Designing a minibinder against a bacterial glutaredoxin

The starting design is a helical minibinder of 94 residues, and it has no well-defined position on its target, a bacterial glutaredoxin. All structures and binding outcomes here are computed predictions, not experimental measurements.

Target sequence: MQVLSYGTSWCAQTQLLRRLLDRLGVPYRYVDLETHPEVHPTLRFLTGGRLSHPVVYVGGEVLVEPTPAELERALWRRGYLWW

Starting binder sequence: NELLEIFFDSFDNHIDLIKRFKKRNPGNGKLIAKFESKLEKQIAEAEALRKRLKENGDDSILEKFKKEQKRFAEIMQELIDEIDKEEREKRKKQ

Predicted structure:
Amino acid sequence: MQVLSYGTSWCAQTQLLRRLLDRLGVPYRYVDLETHPEVHPTLRFLTGGRLSHPVVYVGGEVLVEPTPAELERALWRRGYLWW
Amino acid sequence: NELLEIFFDSFDNHIDLIKRFKKRNPGNGKLIAKFESKLEKQIAEAEALRKRLKENGDDSILEKFKKEQKRFAEIMQELIDEIDKEEREKRKKQ
Repeated sequence: MQVLSYGTSWCAQTQLLRRLLDRLGVPYRYVDLETHPEVHPTLRFLTGGRLSHPVVYVGGEVLVEPTPAELERALWRRGYLWW
Repeated sequence: NELLEIFFDSFDNHIDLIKRFKKRNPGNGKLIAKFESKLEKQIAEAEALRKRLKENGDDSILEKFKKEQKRFAEIMQELIDEIDKEEREKRKKQ
């Protein structure tokens, strides 16, 4: 299972979600939308036509502009977090 | 143009972020106020650049806009680090 974080270095919300993933110890791949324009069509498909970000892909689930709480709940639901 | 769409979407989110952050962190008002004027300055400067970009898609203006947004994100990161530190200290006192 793979976690993908789509965003930009200029977006505070992007960095908040990356910080959460780092703090929780969840491995992920960051895709910067400025340096990877080839993913823009995929991002539009996932969001219903917009280049909305941040977007986090969590093991088959697409989160569009999630809050940190929403991301943490999805990580729990998808089995990336356990106690 | 796709980059402008991406950058403007991010900036729209920044405009409301300070308000949402204050609402979510009512016990950290003094700490948030410490950063608030810097954050508001970055928003105002970026908004002026966004207006110029909508009129003329000049690359030099775009780079300035990106720098202002990056600075906003850095200041927000500093604020979040300070809030996390205070929350950890409160937990240790329990």

Each variant carries one or more substitutions in the binder and is compared with the current lead, the best design up to that point.

Problem: What follows from changing Ile6 to Leu, in the binder's first helix?

Solution: The substitution is predicted to improve binding, and the variant becomes the current lead. The binder now adopts a defined pose, with Leu6 against the target's Leu33, Leu51 and His53. Leucine branches farther from the backbone than isoleucine, which may suit both the helix and this largely nonpolar patch.

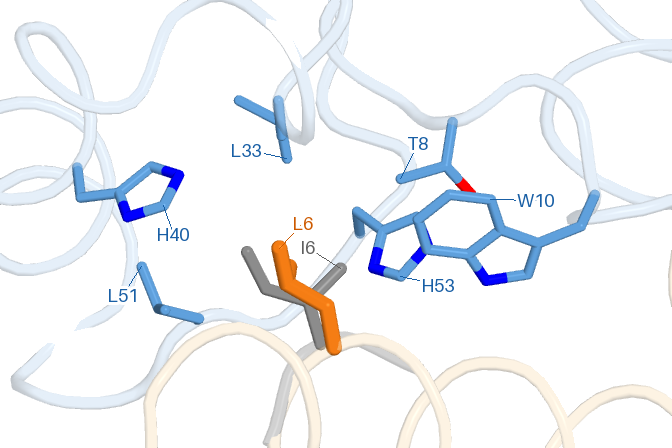
Ile6 to Leu near target Leu33, Leu51 and His53, with the old side chain gray, the new one orange and target residues blue. Only one of the repeated predictions is pictured each time, with dashes for its possible hydrogen bonds; a bond that most other predictions lack is treated as absent in the text.

Problem: How does Ile80 to Trp, in the third helix, affect binding?

Solution: Predicted binding is much weaker, so Ile80 stays. Isoleucine rests against the target's Leu16 and Arg19, whereas the tryptophan variant has no reliable pose. The large, rigid ring may not fit against this target helix.

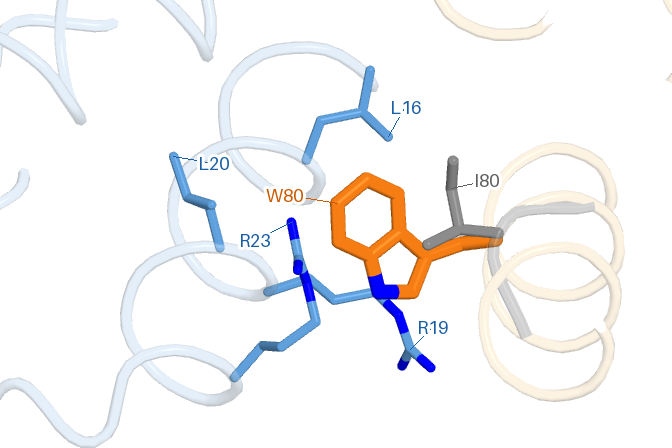
Ile80 to Trp, overlaid on the earlier pose, with target Leu16, Arg19, Leu20 and Arg23.

Problem: What happens when Asn13, in the first helix, changes to His?

Solution: This is computed to be strongly unfavorable, and the current lead stands. Asn13 hydrogen-bonds to the target's Gln13 and to the backbone of its His53. With histidine the binder cannot be placed reliably, perhaps because a ring is too bulky for this polar spot.

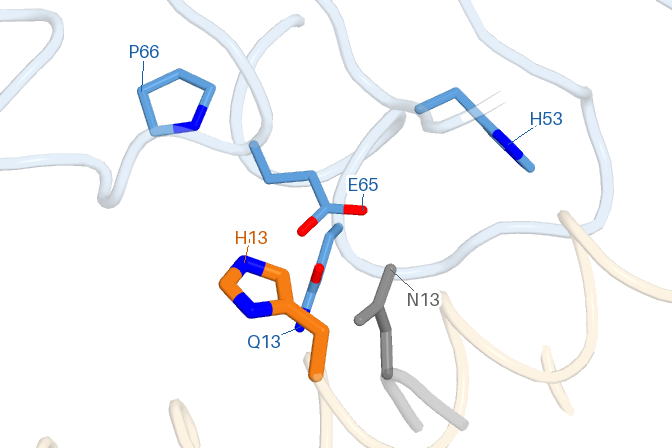
Asn13 to His, overlaid on the earlier pose, with target Gln13, His53 and Glu65.

Problem: What is the effect of Gln69 to Arg, in the third helix?

Solution: It is predicted to impair binding severely and is dropped. Gln69 lies against the target's Trp10, and the arginine variant loses its defined pose. Arginine often pairs well with aromatic rings, but its extra length and charge may be hard to accommodate here.

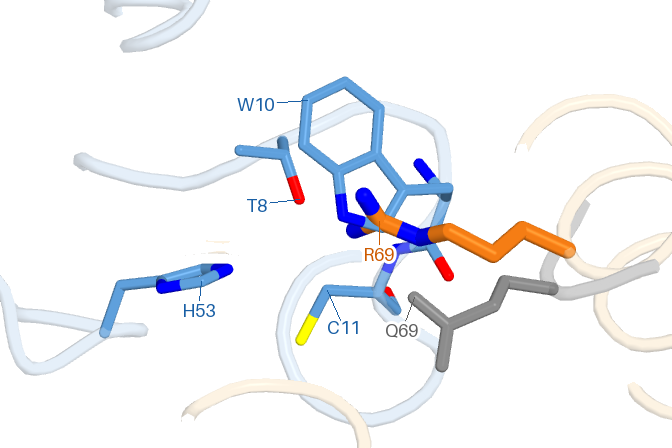
Gln69 to Arg, overlaid on the earlier pose, with target Trp10, Cys11 and His53.

Problem: How does a variant with Glu2 to Asp, Gln77 to Val and Glu78 to Asp fare?

Solution: Predicted binding is much stronger, and all three substitutions carry forward. Asp2, in the first helix, keeps glutamate's hydrogen bond to target His40, salt bridge with Arg44 and contact with Leu51, and now also packs against His40. In the third helix, Val77 touches target Arg19 as well as Gln15, while position 78 stays clear of the target.

Elsewhere, binder Lys70 meets target Ser9, and binder Asp84 trades a salt bridge with target Arg19 for contact with Arg23. Binder Ile80 also leaves Arg19, and binder Asn13 loses its backbone hydrogen bond. Closer packing may explain the gain, but no single substitution can be credited.

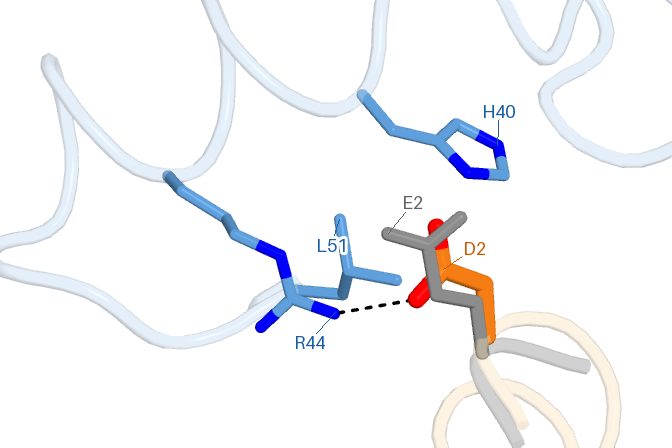
Glu2 to Asp, with target His40, Arg44 and Leu51.

Problem: What comes of combining Asn13 to Ser, Lys66 to Met and Lys93 to Leu?

Solution: The combination is computed to be highly unfavorable and is set aside. The variant has no dependable pose. In the current lead, Asn13 only grazes the target and Lys93 has no lasting contact, but Lys66, in the third helix, lies on target Trp10 and forms a salt bridge with Glu34. Neutral methionine cannot make that bridge, a plausible though untested cause.

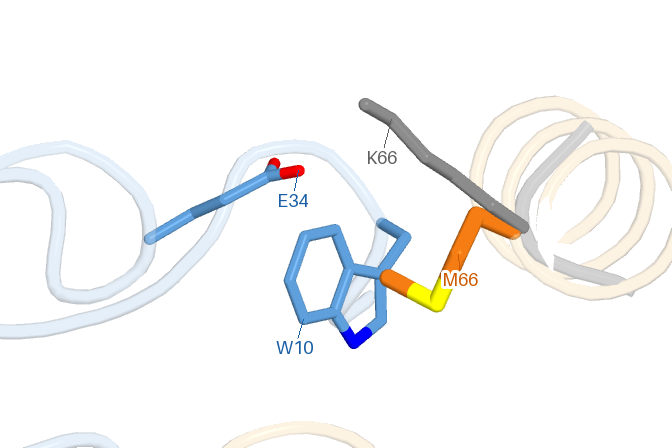
Lys66 to Met, overlaid on the earlier pose, with target Trp10 and Glu34.

Problem: What do Leu3 to Phe, Glu5 to Lys and Leu17 to Met do to the first helix's binding face?

Solution: They are predicted to impair binding greatly, and none is kept. Phe3 adds contacts with target Leu33 and His40, and Met17 sits more firmly on target Ala12 and Gln13. Lys5, however, gives up glutamate's salt bridge with target Arg44 and its hydrogen bond to the Leu51 backbone. The binder's Gln69, Phe72 and Met76 also lose their packing. Charge reversal beside an arginine is a likely cost, although the larger side chains may also displace the third helix.

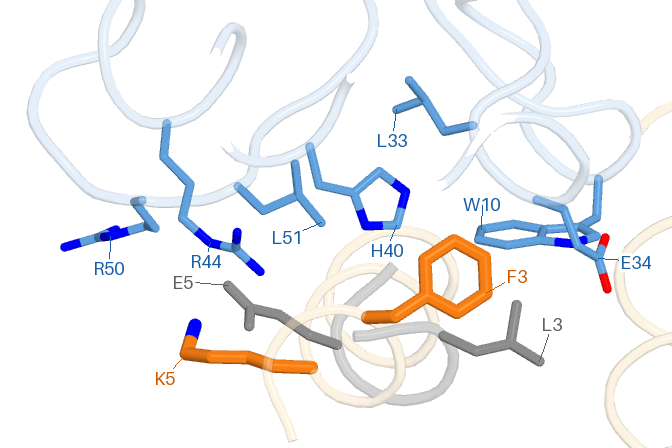
Leu3 to Phe and Glu5 to Lys, with target Trp10, Leu33, Glu34, His40, Arg44 and Leu51.

Problem: How does binding respond to Asp9 to Lys, in the first helix?

Solution: Predicted binding is essentially unchanged, and Asp9 stays. Aspartate hydrogen-bonds to target His53 but sits near the negative Glu65. Lysine touches target Ser52 but sits near the positive Arg50. One repulsion seems to replace another.

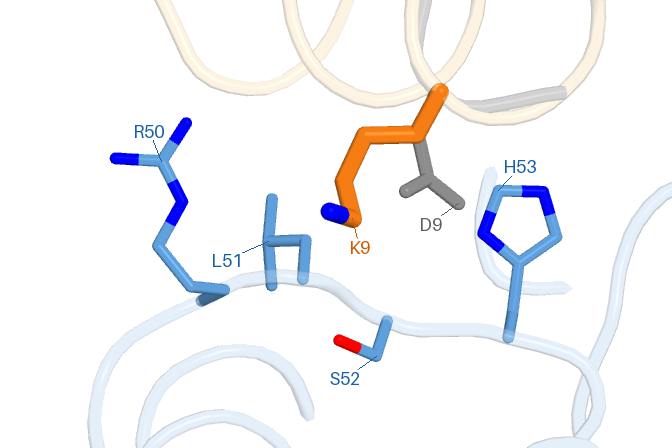
Asp9 to Lys, with target Arg50, Ser52 and His53.

Problem: What is the result of Leu6 to Met, Phe7 to Leu and Ile80 to Glu?

Solution: The set is computed to be favorable, giving a new current lead. Flexible Met6 keeps leucine's partners and also reaches target Trp10, which Leu7 touches just as phenylalanine did. Glu80 still lies on target Leu16 and adds a salt bridge with Arg23, while binder Asp81 comes against target Arg19. Both wider nonpolar contact and charge pairing could contribute.

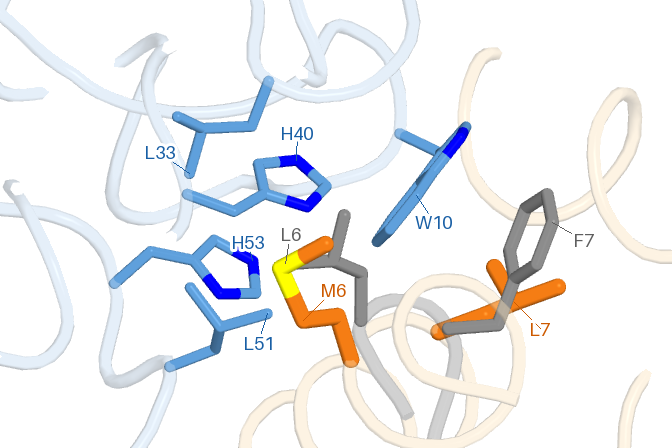
Leu6 to Met and Phe7 to Leu, with target Trp10, Leu33, Leu51 and His53.

Problem: Where do Leu7 to Phe, Asn13 to Asp and Phe21 to Leu, all in the first helix, take the design?

Solution: Predicted binding is weaker, so the current lead remains. Asp13 loses asparagine's hydrogen bond to target Gln13 and puts a negative charge near target Glu65, which probably repels it. Phe7 still meets target Trp10, and Leu21 loses a faint contact with target Leu16. Their shares in the result are unknown.

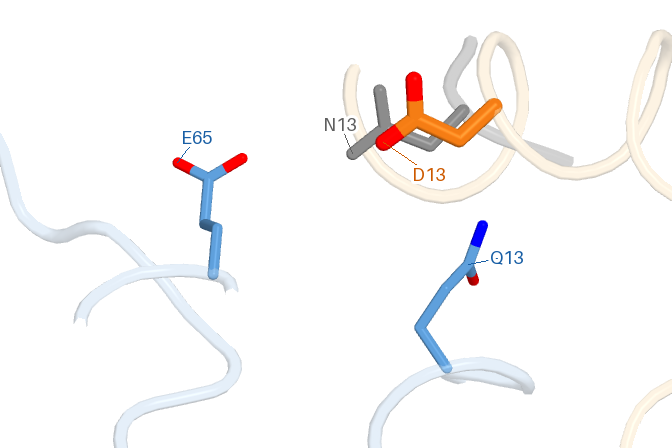
Asn13 to Asp, with target Gln13 and Glu65.

Problem: How do Leu17 to Tyr, Lys66 to Asn and Met76 to Lys perform together?

Solution: This variant is predicted to impair binding heavily and is discarded. No clear pose remains. Asn66 cannot form a salt bridge with target Glu34, and Lys76 puts a charge where methionine, in the third helix, covers the target's nonpolar Ala12 and Leu16. Tyr17 adds bulk where leucine only brushes the target. Any of these could be responsible.

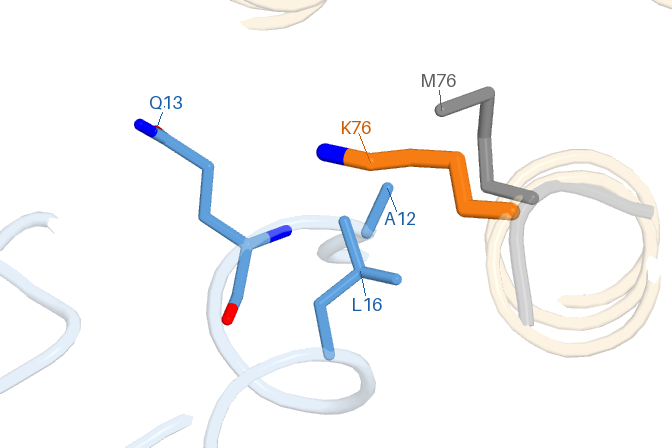
Met76 to Lys, overlaid on the earlier pose, with target Ala12, Gln13 and Leu16.

Problem: What about Leu3 to Met, Leu17 to Gln and Asp84 to Arg?

Solution: The computed effect is about neutral, and the substitutions are not adopted. Met3 and Gln17 touch the target only lightly. Arg84 still lies against target Arg23 but replaces a salt bridge with like charges, while binder Glu5 gains a hydrogen bond to the target's Leu51 backbone. These effects may offset each other, or the bridge at 84 may matter little.

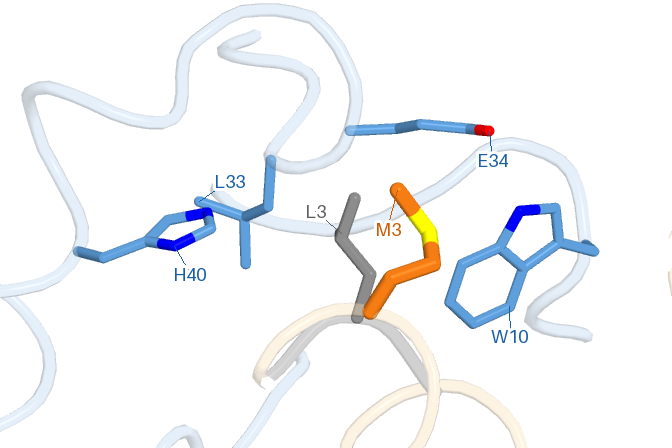
Leu3 to Met, with target Trp10 and Glu34.

Problem: What is the outcome of Met6 to Gly, Leu17 to Val and Ala73 to Met?

Solution: Predicted binding is far weaker, and the variant is dropped. Gly6 has no side chain to fill the space among target Trp10, Leu33, Leu51 and His53. Val17 merely skims target Gln13, and Met73, in the third helix, extends beyond target Ala12 to Gln15. The binder shifts: its Leu3 moves onto target Leu33 and Leu51, its Ser10 leaves target Trp10, and its His14 leaves target Cys11 and Ala12. The emptied patch is a likely cause, though glycine also destabilizes helices and Met73 may push the chains apart.

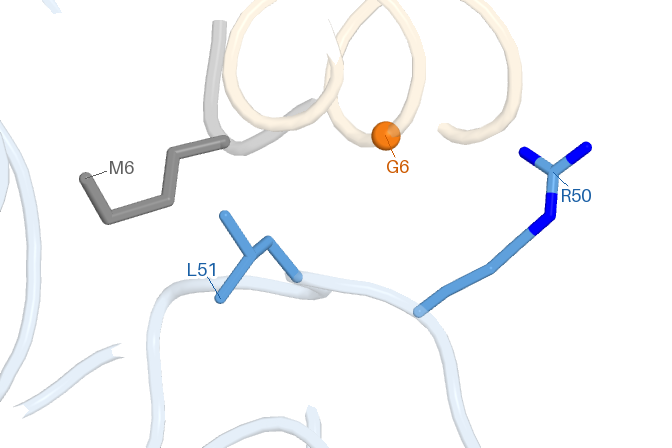
Met6 to Gly, with the old binder overlaid on the new pose, and target Arg50 and Leu51.

Problem: What does Asp9 to Leu do?

Solution: It is predicted to improve binding and is carried forward. By this stage Asp9 has no persistent contact, whereas Leu9 rests against target Arg50 and Leu51. Nearby, binder Asp2 gains packing on target His40, and binder Glu5 gains packing and a backbone hydrogen bond at target Leu51. A nonpolar side chain seems to use this surface without the repulsion seen earlier with either charge.

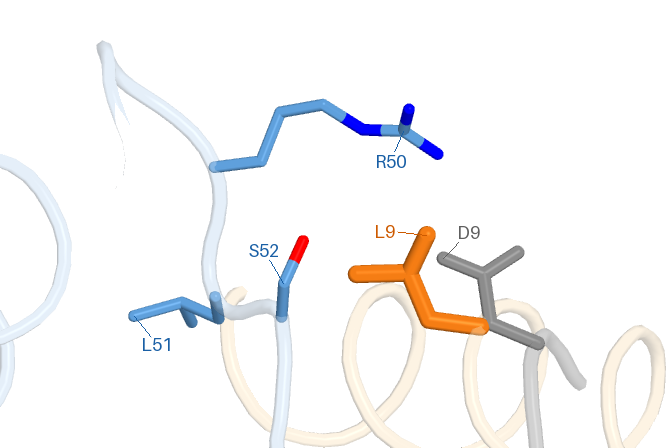
Asp9 to Leu, with target Arg50, Leu51 and Ser52.

Problem: What changes with Asn13 to Ser alone?

Solution: Predicted binding stays about level, and Asn13 is retained. Asparagine here touches target Gln13 and hydrogen-bonds to Glu65, while serine hydrogen-bonds to target Gln13 instead. A small, neutral polar residue appears sufficient. This also points toward Met66 in the earlier variant containing Ser13, although the surrounding sequence differs.

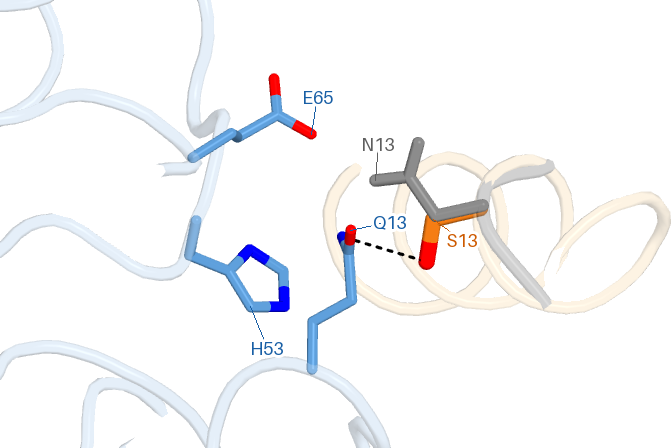
Asn13 to Ser, with target Gln13, His53 and Glu65.

Problem: How do Leu7 to Phe, Leu9 to Ser and Gly29 to Ala compare with the current lead?

Solution: Together they are computed to be unfavorable and are not kept. Ser9 loses leucine's contacts with target Arg50 and Leu51, and binder Met6 loses contact with target His40. Phe7 still touches target Trp10, and position 29, in the second helix, stays off the interface. Lost packing at 9 is a reasonable explanation, but Phe7 may contribute.

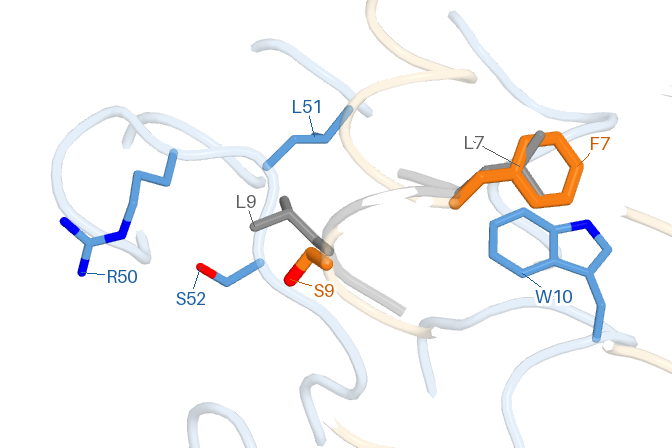
Leu9 to Ser and Leu7 to Phe, with target Trp10, Arg50 and Leu51.

The best design overall is the variant that introduces Leu9. Relative to the start it carries Asp2, Met6, Leu7, Leu9, Val77, Asp78 and Glu80. Its predicted binding is much stronger, and its modelled interface is well defined.

Final binder sequence: NDLLEMLFLSFDNHIDLIKRFKKRNPGNGKLIAKFESKLEKQIAEAEALRKRLKENGDDSILEKFKKEQKRFAEIMVDLEDEIDKEEREKRKKQ

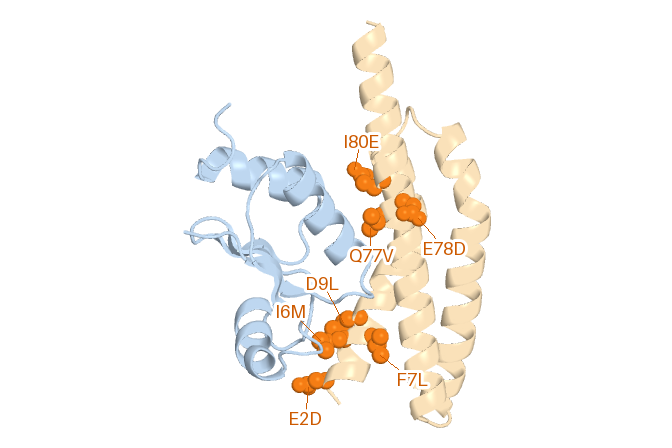
The final complex, with the target pale blue, the binder pale orange and side chains that differ from the start as orange spheres.

The predictions favor a binder whose first and third helices share the interface. On the first, they favor Met or Leu at 6 for the patch around target Leu33, Leu51 and His53, Leu at 9 against target Arg50 and Leu51, and acidic residues at 2 and 5 facing target Arg44. Position 13 suits a small, neutral polar side chain, and binder His14 hydrogen-bonds to the target's Ala12 backbone.

On the third helix, the favored design keeps Lys66 paired with target Glu34, Gln69 against target Trp10, and nonpolar residues at 72, 73 and 76 over target Ala12. Acidic residues at 80, 81 and 84 face target Arg19 and Arg23, though the charge at 84 appears dispensable.

The clearest substitutions to avoid are Trp at 80, His at 13 and Arg at 69, each strongly unfavorable in the predictions on its own. Variants with several substitutions also argue, less directly, against Gly at 6, Lys at 5 or 76, Asp at 13, and removing the positive charge at 66.